Target, a Caenorhabditis nuclear receptor domain-containing protein: MSPAFEICTVCEVRANVELRYGAVCCNACRIFFYRNFRSLDFPSECQTPGQCHDNWKWCEYCHFKKCVSAGMRPPLKYFLER

Starting antibody Fv, with heavy (H:) and light (L:) chains each numbered sequentially: VH: QVQLKESGPGLVAPSQSLSITCTVSGFSLKFFEDHWVRQPPGKGLEWLGVILFFGLKSYNSALMSRVSISKDNSKSQVFLKMKSLQTDDTAMYYCARLYGFTDDEGRYSMYWGQGTSVTVSS VL: QAVVTQESALTTSPGETVTLTCRSSTGAVTRSNYVNWVQEKPDHLFTGLIGGTSNRTPGVPARFSGSLIGDKAALTITGAQTEDEAIYFCALYANLVMVFGGGTKLTVL

In silico complex, binder last:
Amino acid sequence: MSPAFEICTVCEVRANVELRYGAVCCNACRIFFYRNFRSLDFPSECQTPGQCHDNWKWCEYCHFKKCVSAGMRPPLKYFLER
Amino acid sequence: QVQLKESGPGLVAPSQSLSITCTVSGFSLKFFEDHWVRQPPGKGLEWLGVILFFGLKSYNSALMSRVSISKDNSKSQVFLKMKSLQTDDTAMYYCARLYGFTDDEGRYSMYWGQGTSVTVSS
Amino acid sequence: QAVVTQESALTTSPGETVTLTCRSSTGAVTRSNYVNWVQEKPDHLFTGLIGGTSNRTPGVPARFSGSLIGDKAALTITGAQTEDEAIYFCALYANLVMVFGGGTKLTVL
Repeated sequence: MSPAFEICTVCEVRANVELRYGAVCCNACRIFFYRNFRSLDFPSECQTPGQCHDNWKWCEYCHFKKCVSAGMRPPLKYFLER
Repeated sequence: QVQLKESGPGLVAPSQSLSITCTVSGFSLKFFEDHWVRQPPGKGLEWLGVILFFGLKSYNSALMSRVSISKDNSKSQVFLKMKSLQTDDTAMYYCARLYGFTDDEGRYSMYWGQGTSVTVSS
Repeated sequence: QAVVTQESALTTSPGETVTLTCRSSTGAVTRSNYVNWVQEKPDHLFTGLIGGTSNRTPGVPARFSGSLIGDKAALTITGAQTEDEAIYFCALYANLVMVFGGGTKLTVL
């Protein structure tokens, strides 16, 4: 399927999007999610509570929260390898 | 095999608080969601809320002022706290773990604990 | 808030095919609702059967299948067995909020 120019369901910016990881997302959000679901040292909380409502894209925790809230989940194959 | 076991107080007086611990054992994957659900006697299921592996929480909007969910990943435990209990909070309380993945098989599996009975009575 | 509606009761016989449905008050049920089907047997024994609309939980018999039919989610038992007599709940899951249906009591005579 060809990419479409529509609203990213994660960041809500009009961009080239595709269905990836269970959500219609732009390339930036797709790469961000990929990088972070593989990370061993993922933050367990927002580091700037109360300051991320309009600036969540600059916070790893809040950006990942938006990804998951939009329905993004990793492929199972990344967790079956030994 | 994922196994979940709830442990709670059994009997709680009205207006007091409830604390239930869910201990998860067996097979585990990093990307999990732990849900709390209750079933009042003779009634259906009521979802209370969820906590994801990285701490994101969501609650039933009707109960959110009274419900708090937390976890301790180092002990594989999830906690439900509920305040201001009344007799209509009497129910079986369950934890359930959901694994949701987006590969071609789209594997979504929900594993339930055996439940713990909570009675709210004077 | 969505209301999820299921048949209150259905009766079938061993060997027959039966379909349980799950409807949302807010519109058509889609794959974005990640429908879960859960079986309740006596003494409060809950077993997840189907998740993500159609994915059978490991260990669940192949006679159980999940699908979307029109605007509803469906659980189909192909070749029902007497041990399938139980209460079946569907749950819709979207935006990190889960809503259970009222449950369908299936009788196998």

None of these binders has been made or assayed, so all structures and binding effects are computed predictions.

## Candidate 1

What happens on changing H:leucine 56 to phenylalanine?

Prediction: The candidate ranks level with the starting design, which remains the reference. In CDR-H2, leucine touches the target's Lys65, and the ring also reaches its Tyr61, without evident benefit.

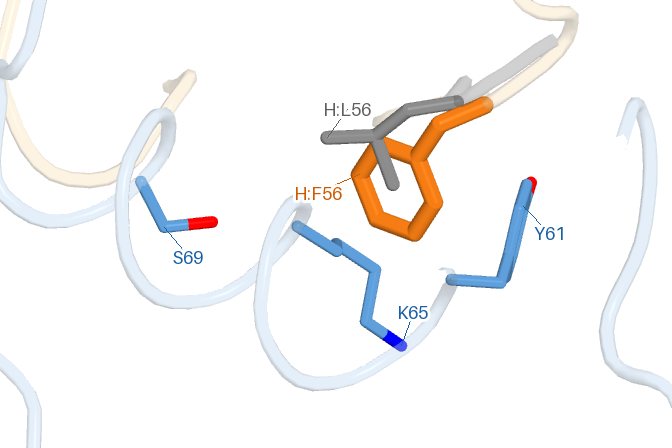
H:leucine 56 (gray) to phenylalanine (orange), with target Tyr61, Lys65 and Ser69 (blue). Throughout, dashed lines are the polar contacts of just the one model drawn; only those that persist from model to model count as bonds in the text.

## Candidate 2

How does changing H:lysine 30 to tyrosine affect binding?

Prediction: Affinity is expected to stay similar. This CDR-H1 residue trades a hydrogen bond to the target's Ser39 backbone for one to its Phe37 backbone, and meets Leu40 and Phe79. The exchange appears even.

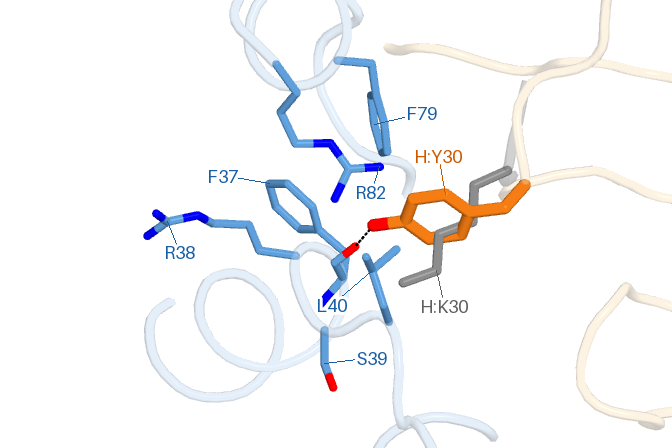
H:lysine 30 to tyrosine, near target Phe37, Ser39, Leu40 and Phe79.

## Candidate 3

What follows from changing H:glycine 100 to isoleucine?

Prediction: The change is predicted to improve binding and enters the reference. Glycine, in CDR-H3, only grazes the target's Arg73, whereas isoleucine rests against it. The branched side chain may cover arginine's hydrocarbon stem and also steady the loop.

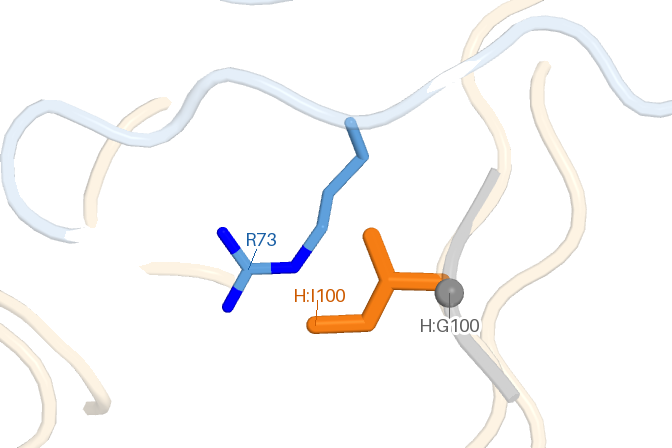
H:glycine 100 to isoleucine, beside target Arg73.

## Candidate 4

What is the effect of changing H:threonine 102 to proline?

Prediction: This candidate ranks far lower and is dropped. The CDR-H3 threonine touches target Tyr21 and Arg73, hydrogen-bonds to the Arg73 backbone, and pairs backbone to backbone with Pro74. With proline, no reliable binding arrangement emerges. Lacking both a hydroxyl and a backbone NH, it probably cannot sustain those bonds.

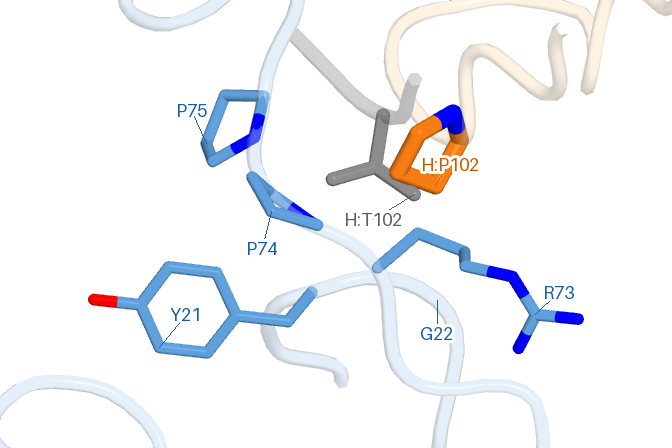
H:threonine 102 to proline, with target Tyr21, Arg73 and Pro74.

## Candidate 5

How does changing H:phenylalanine 31 to serine compare?

Prediction: The ranking holds, as does the reference. The CDR-H1 ring contacts target Phe37, Pro74 and Phe79, while serine keeps only Phe79. H:Phe54 now reaches Phe37 and H:Leu56 reaches Phe64, perhaps compensating.

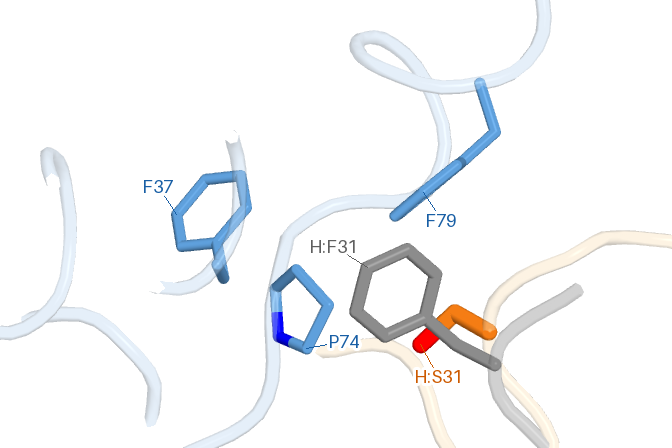
H:phenylalanine 31 to serine, with target Phe37, Pro74 and Phe79.

## Candidate 6

What does changing L:tyrosine 34 to arginine do?

Prediction: It is expected to enhance affinity and is carried forward. Both CDR-L1 side chains hydrogen-bond to the target's Gly71 backbone, and arginine also brings a like charge near its Arg73. That would normally be unfavorable, so the contacts do not explain the gain.

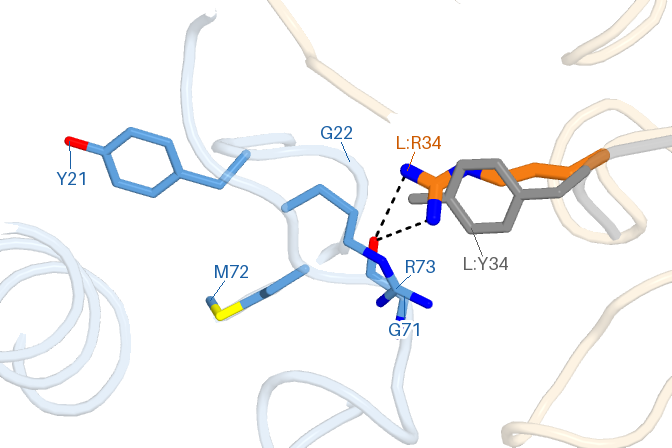
L:tyrosine 34 to arginine, near target Gly71 and Arg73.

## Candidate 7

What results from changing H:threonine 102 to tryptophan?

Prediction: The change is predicted to impair binding and is set aside. Tryptophan adds contacts with target Leu19 and Gly22 and keeps the Pro74 backbone pairing. However, threonine's bond to the Arg73 backbone disappears, as does H:Asp103's bond to the Lys77 backbone. Hydrogen bonding seems to matter more here than bulk.

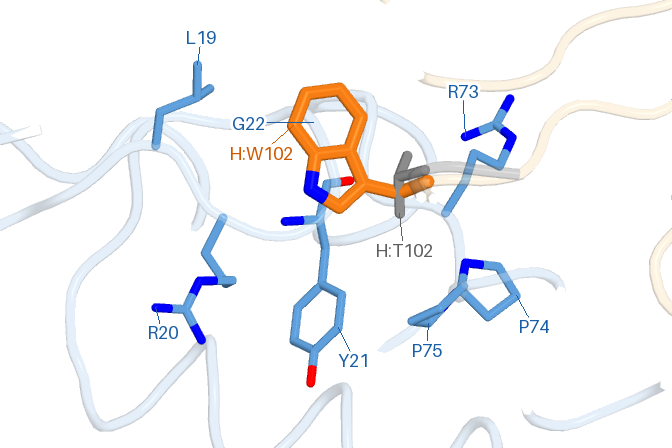
H:threonine 102 to tryptophan, among target Leu19, Tyr21, Gly22, Arg73 and Pro74.

## Candidate 8

How does the design fare on changing L:asparagine 95 to glycine?

Prediction: It ties with the reference, which stays. The CDR-L3 asparagine only brushes target Ser69, while glycine's backbone hydrogen-bonds to Arg73. The side chain seems dispensable.

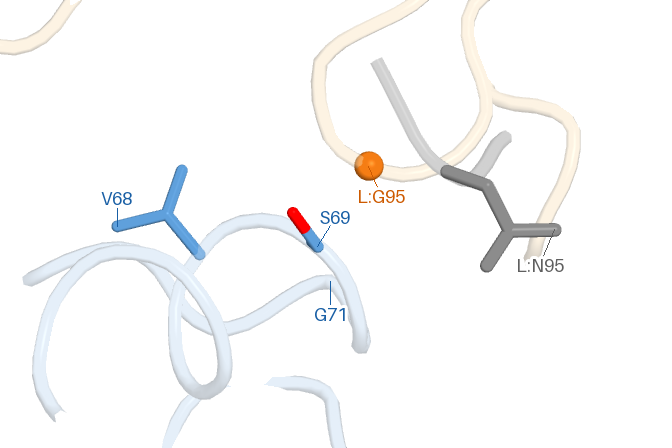
L:asparagine 95 to glycine, near target Val68, Ser69 and Gly71.

## Candidate 9

What happens with H:phenylalanine 101 to isoleucine and H:aspartate 103 to isoleucine together?

Prediction: The pair is far inferior by the score and is discarded. In the reference CDR-H3, the ring lies against target Pro74, Pro75, Leu76 and Phe79. The aspartate touches Pro75 and Leu76 and bonds to the backbone of Leu76 and Lys77. The candidate cannot be placed with confidence, and neither change can be blamed alone.

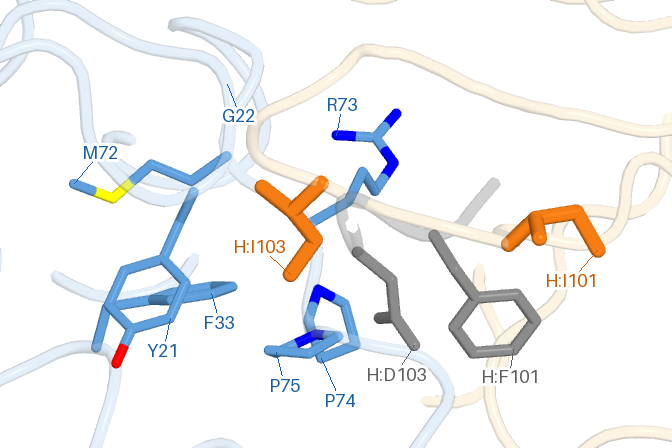
H:phenylalanine 101 and H:aspartate 103 to isoleucine, overlaid on the reference pose near target Arg73, Pro74 and Pro75.

## Candidate 10

What about changing H:aspartate 103 to glycine?

Prediction: Predicted binding is essentially unchanged, and aspartate stays. Glycine gives up the contacts with target Pro75, Leu76 and Lys77, but H:Thr102 gains a backbone pairing with Leu76. This tolerance suggests that candidate 9 suffers from losing H:Phe101, although isoleucine at 103 could also be harmful.

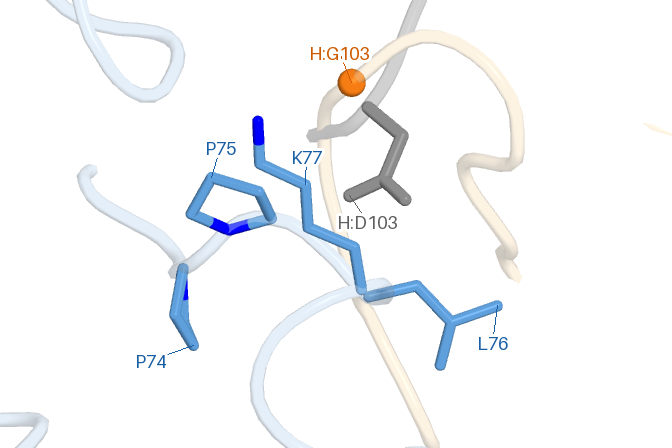
H:aspartate 103 to glycine, beside target Pro75, Leu76 and Lys77.

## Candidate 11

What comes of combining H:phenylalanine 54 to lysine with H:glycine 55 to asparagine?

Prediction: The candidate ranks higher, and both CDR-H2 changes join the reference. Phenylalanine contacts target Phe42, Tyr61 and Phe64. Lysine runs along Phe37, Phe42 and Phe64 and hydrogen-bonds to the backbone of Asn36 and Ser39. Where glycine scarcely meets Ser44 and Tyr61, asparagine bonds to the Ser44 backbone and, through its own backbone, to Tyr61.

H:Leu56 also gains contact with Tyr61 and Phe64, and the H:Lys57 backbone bonds to Lys65. Adding polar bonds while still covering the aromatic patch plausibly helps, but the credit cannot be divided.

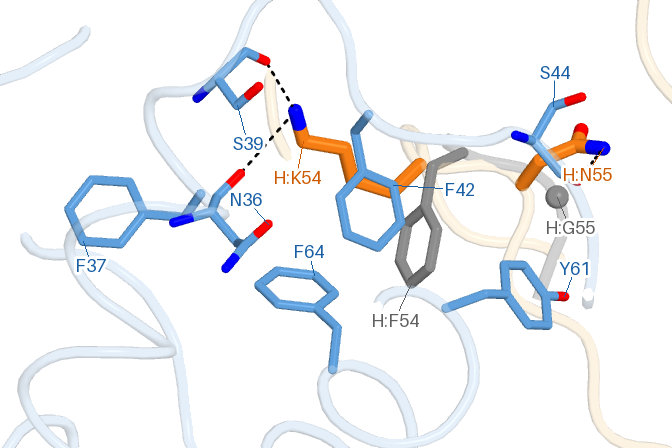
H:phenylalanine 54 to lysine and H:glycine 55 to asparagine, with target Asn36, Phe37, Ser39, Phe42, Ser44, Tyr61 and Phe64.

## Candidate 12

How do H:leucine 52 to methionine and L:arginine 34 to lysine perform together?

Prediction: They leave the ranking about even and are not kept. In CDR-H2, methionine firms up leucine's faint contact with target Val68. Lysine loses arginine's bond to Gly71, while the bonds from L:Tyr93 to Arg73 and L:Asn95 to Ser69 also vanish. Gains and losses may cancel.

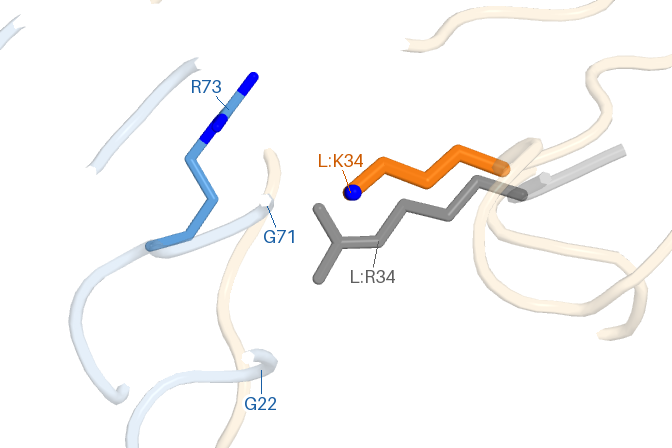
L:arginine 34 to lysine, near target Gly22, Gly71 and Arg73.

## Candidate 13

What follows from H:phenylalanine 27 to aspartate plus H:phenylalanine 31 to aspartate?

Prediction: Little difference in affinity is expected, so the reference stands. CDR-H1 position 27 makes no lasting target contact either way, and position 31 loses Phe37 and nearly loses Phe79. H:Phe32 picks up Phe79 and H:Phe53 picks up Val68 and Pro74, while CDR-H3 sheds some contact with Arg73, Pro74 and Pro75. Neighboring rings again seem to compensate.

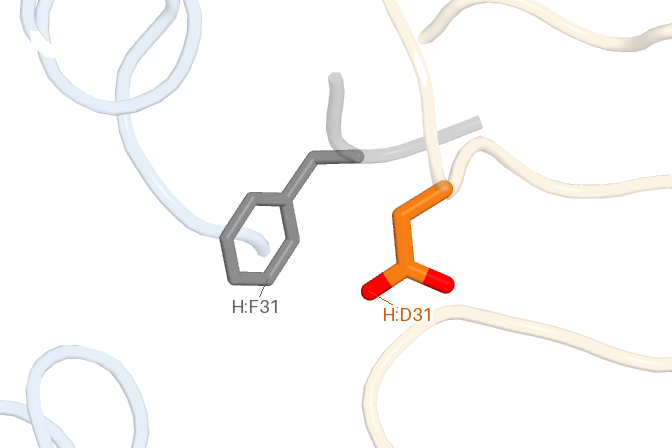
H:phenylalanine 31 to aspartate, with the reference overlaid on the new pose and no target residue close enough to draw.

## Candidate 14

What is the outcome of changing H:lysine 30 to leucine?

Prediction: The two designs rank alike, and lysine remains. It now has no persistent target contact, whereas leucine reaches Phe79. Losing the H:Arg107 contact with Leu76 and the L:Asn95 bond to Ser69 may offset this.

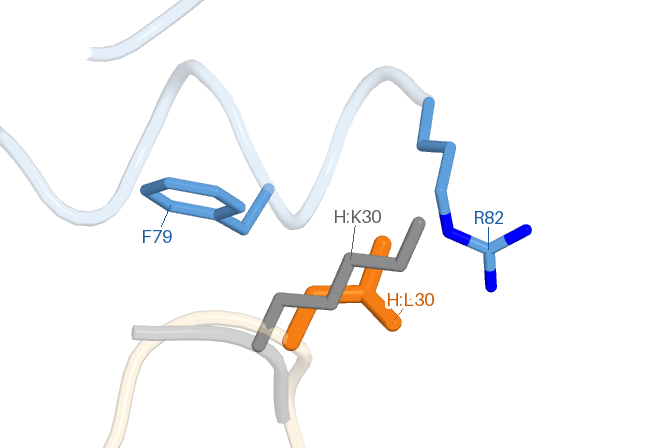
H:lysine 30 to leucine, near target Phe79 and Arg82.

## Candidate 15

What does changing H:phenylalanine 101 to tyrosine do?

Prediction: It is expected to reduce affinity sharply and is rejected. Phenylalanine nestles among target Pro74, Pro75, Leu76 and Phe79, but tyrosine holds no stable contact. H:Ile100 loses Arg73, and H:Thr102 loses Tyr21 and its Arg73 bond, despite gaining Leu76. H:Phe53 newly touches Val68 and Pro74. The nonpolar site probably cannot accommodate the hydroxyl, displacing the loop.

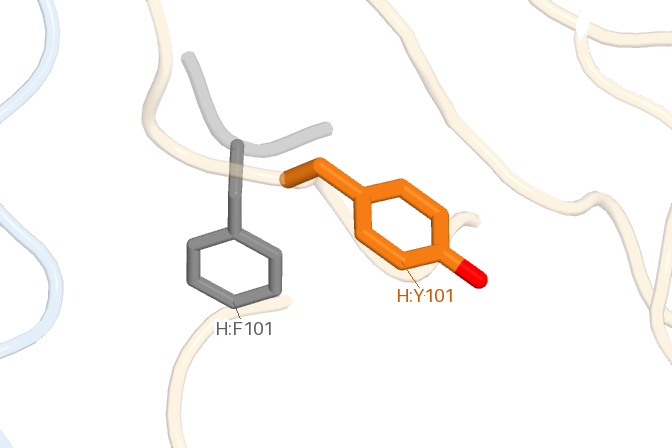
H:phenylalanine 101 to tyrosine, with the reference overlaid on the new pose and no target residue near enough to show.

## Candidate 16

How does H:lysine 30 to arginine fare alongside L:leucine 96 to methionine?

Prediction: The pair is comparable by the score and is not adopted. Arginine reaches target Phe79, which lysine does not. In CDR-L3, methionine covers Lys65, Val68 and Ser69 just as leucine does, suggesting either nonpolar chain fits.

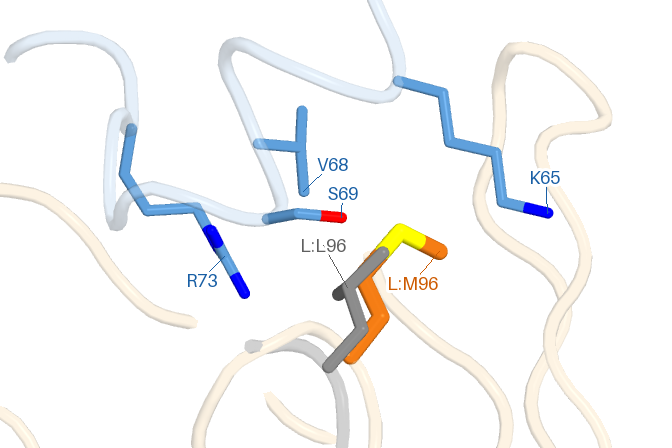
L:leucine 96 to methionine, against target Lys65, Val68 and Ser69.

## Candidate 17

What happens on changing H:lysine 57 to aspartate?

Prediction: Modelled binding stays about the same, leaving the reference in place. This CDR-H2 position keeps its backbone bond to target Lys65 and adds a salt bridge to it, while H:Phe53 gains Val68. Possibly in exchange, H:Asn55 loses its Ser44 bond and H:Arg107 leaves Leu76.

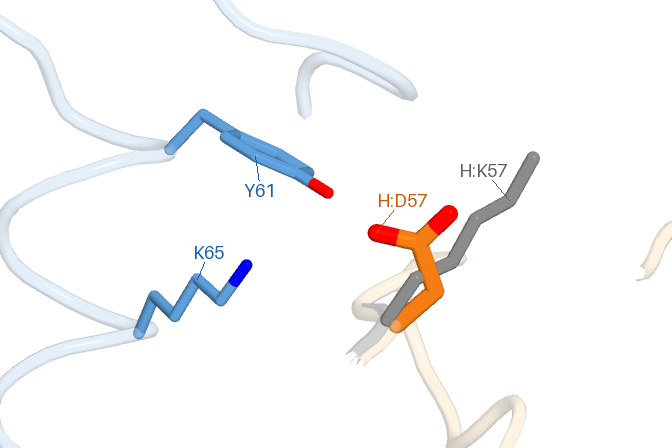
H:lysine 57 to aspartate, near target Tyr61 and Lys65.

## Candidate 18

What is the effect of changing H:aspartate 103 to glutamate?

Prediction: Glutamate is superior by the score and is retained. It exchanges aspartate's backbone bonds with target Leu76 and Lys77 for a salt bridge to Arg20 and a bond to the Tyr21 backbone, touching Tyr21 and Pro75. The extra methylene likely brings the charge within reach of Arg20. H:Phe53 also gains Val68 and Pro74 as H:Phe101 releases Pro74.

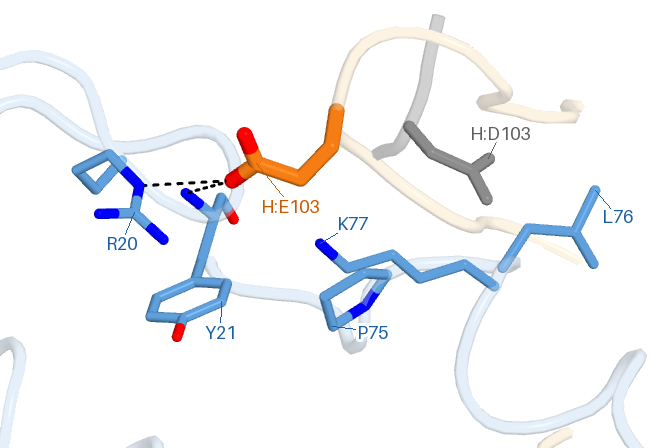
H:aspartate 103 to glutamate, with target Arg20, Tyr21, Pro75, Leu76 and Lys77.

## What the predictions favor

Candidate 18 is the best overall and ranks far above the start, with a confidently modelled interface. It carries H:Lys54, H:Asn55, H:Ile100, H:Glu103 and L:Arg34.

Final sequence: VH: QVQLKESGPGLVAPSQSLSITCTVSGFSLKFFEDHWVRQPPGKGLEWLGVILFKNLKSYNSALMSRVSISKDNSKSQVFLKMKSLQTDDTAMYYCARLYIFTEDEGRYSMYWGQGTSVTVSS VL: QAVVTQESALTTSPGETVTLTCRSSTGAVTRSNRVNWVQEKPDHLFTGLIGGTSNRTPGVPARFSGSLIGDKAALTITGAQTEDEAIYFCALYANLVMVFGGGTKLTVL

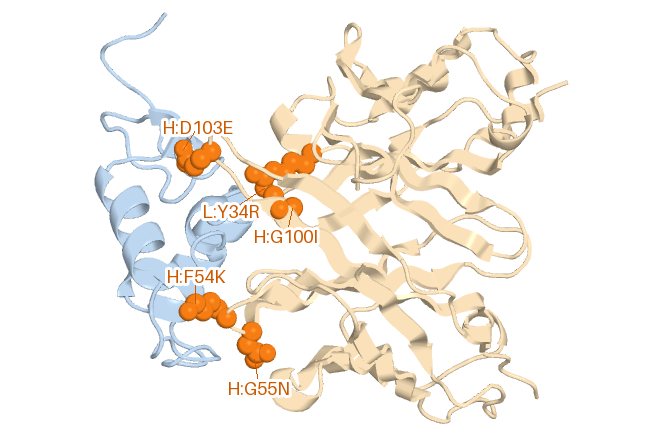
The final complex, with the target pale blue, the binder pale orange and changed side chains as orange spheres.

The predictions favor a CDR-H3 fitted closely to the target's Arg73 to Phe79 stretch. That means isoleucine at H:100 against Arg73, phenylalanine at H:101 against Pro75, Leu76 and Phe79, a small hydrogen-bonding threonine at H:102, and glutamate at H:103 reaching Arg20. Around this core, H:Glu33 forms a salt bridge with Arg73, and arginine is preferred to tyrosine at L:34, beside Gly71.

On the target's helical face, they favor H:Lys54 and H:Asn55 together, combining aromatic contact with backbone hydrogen bonds. Nonpolar H:Phe53, H:Leu56 and L:Leu96 cover the surface around Phe64 and Val68.

Positions H:30, H:31, H:57 and L:95 appear tolerant, and extra contacts there bring no clear predicted gain. The changes to avoid are tyrosine at H:101, paired isoleucines at H:101 and H:103, and proline or tryptophan at H:102.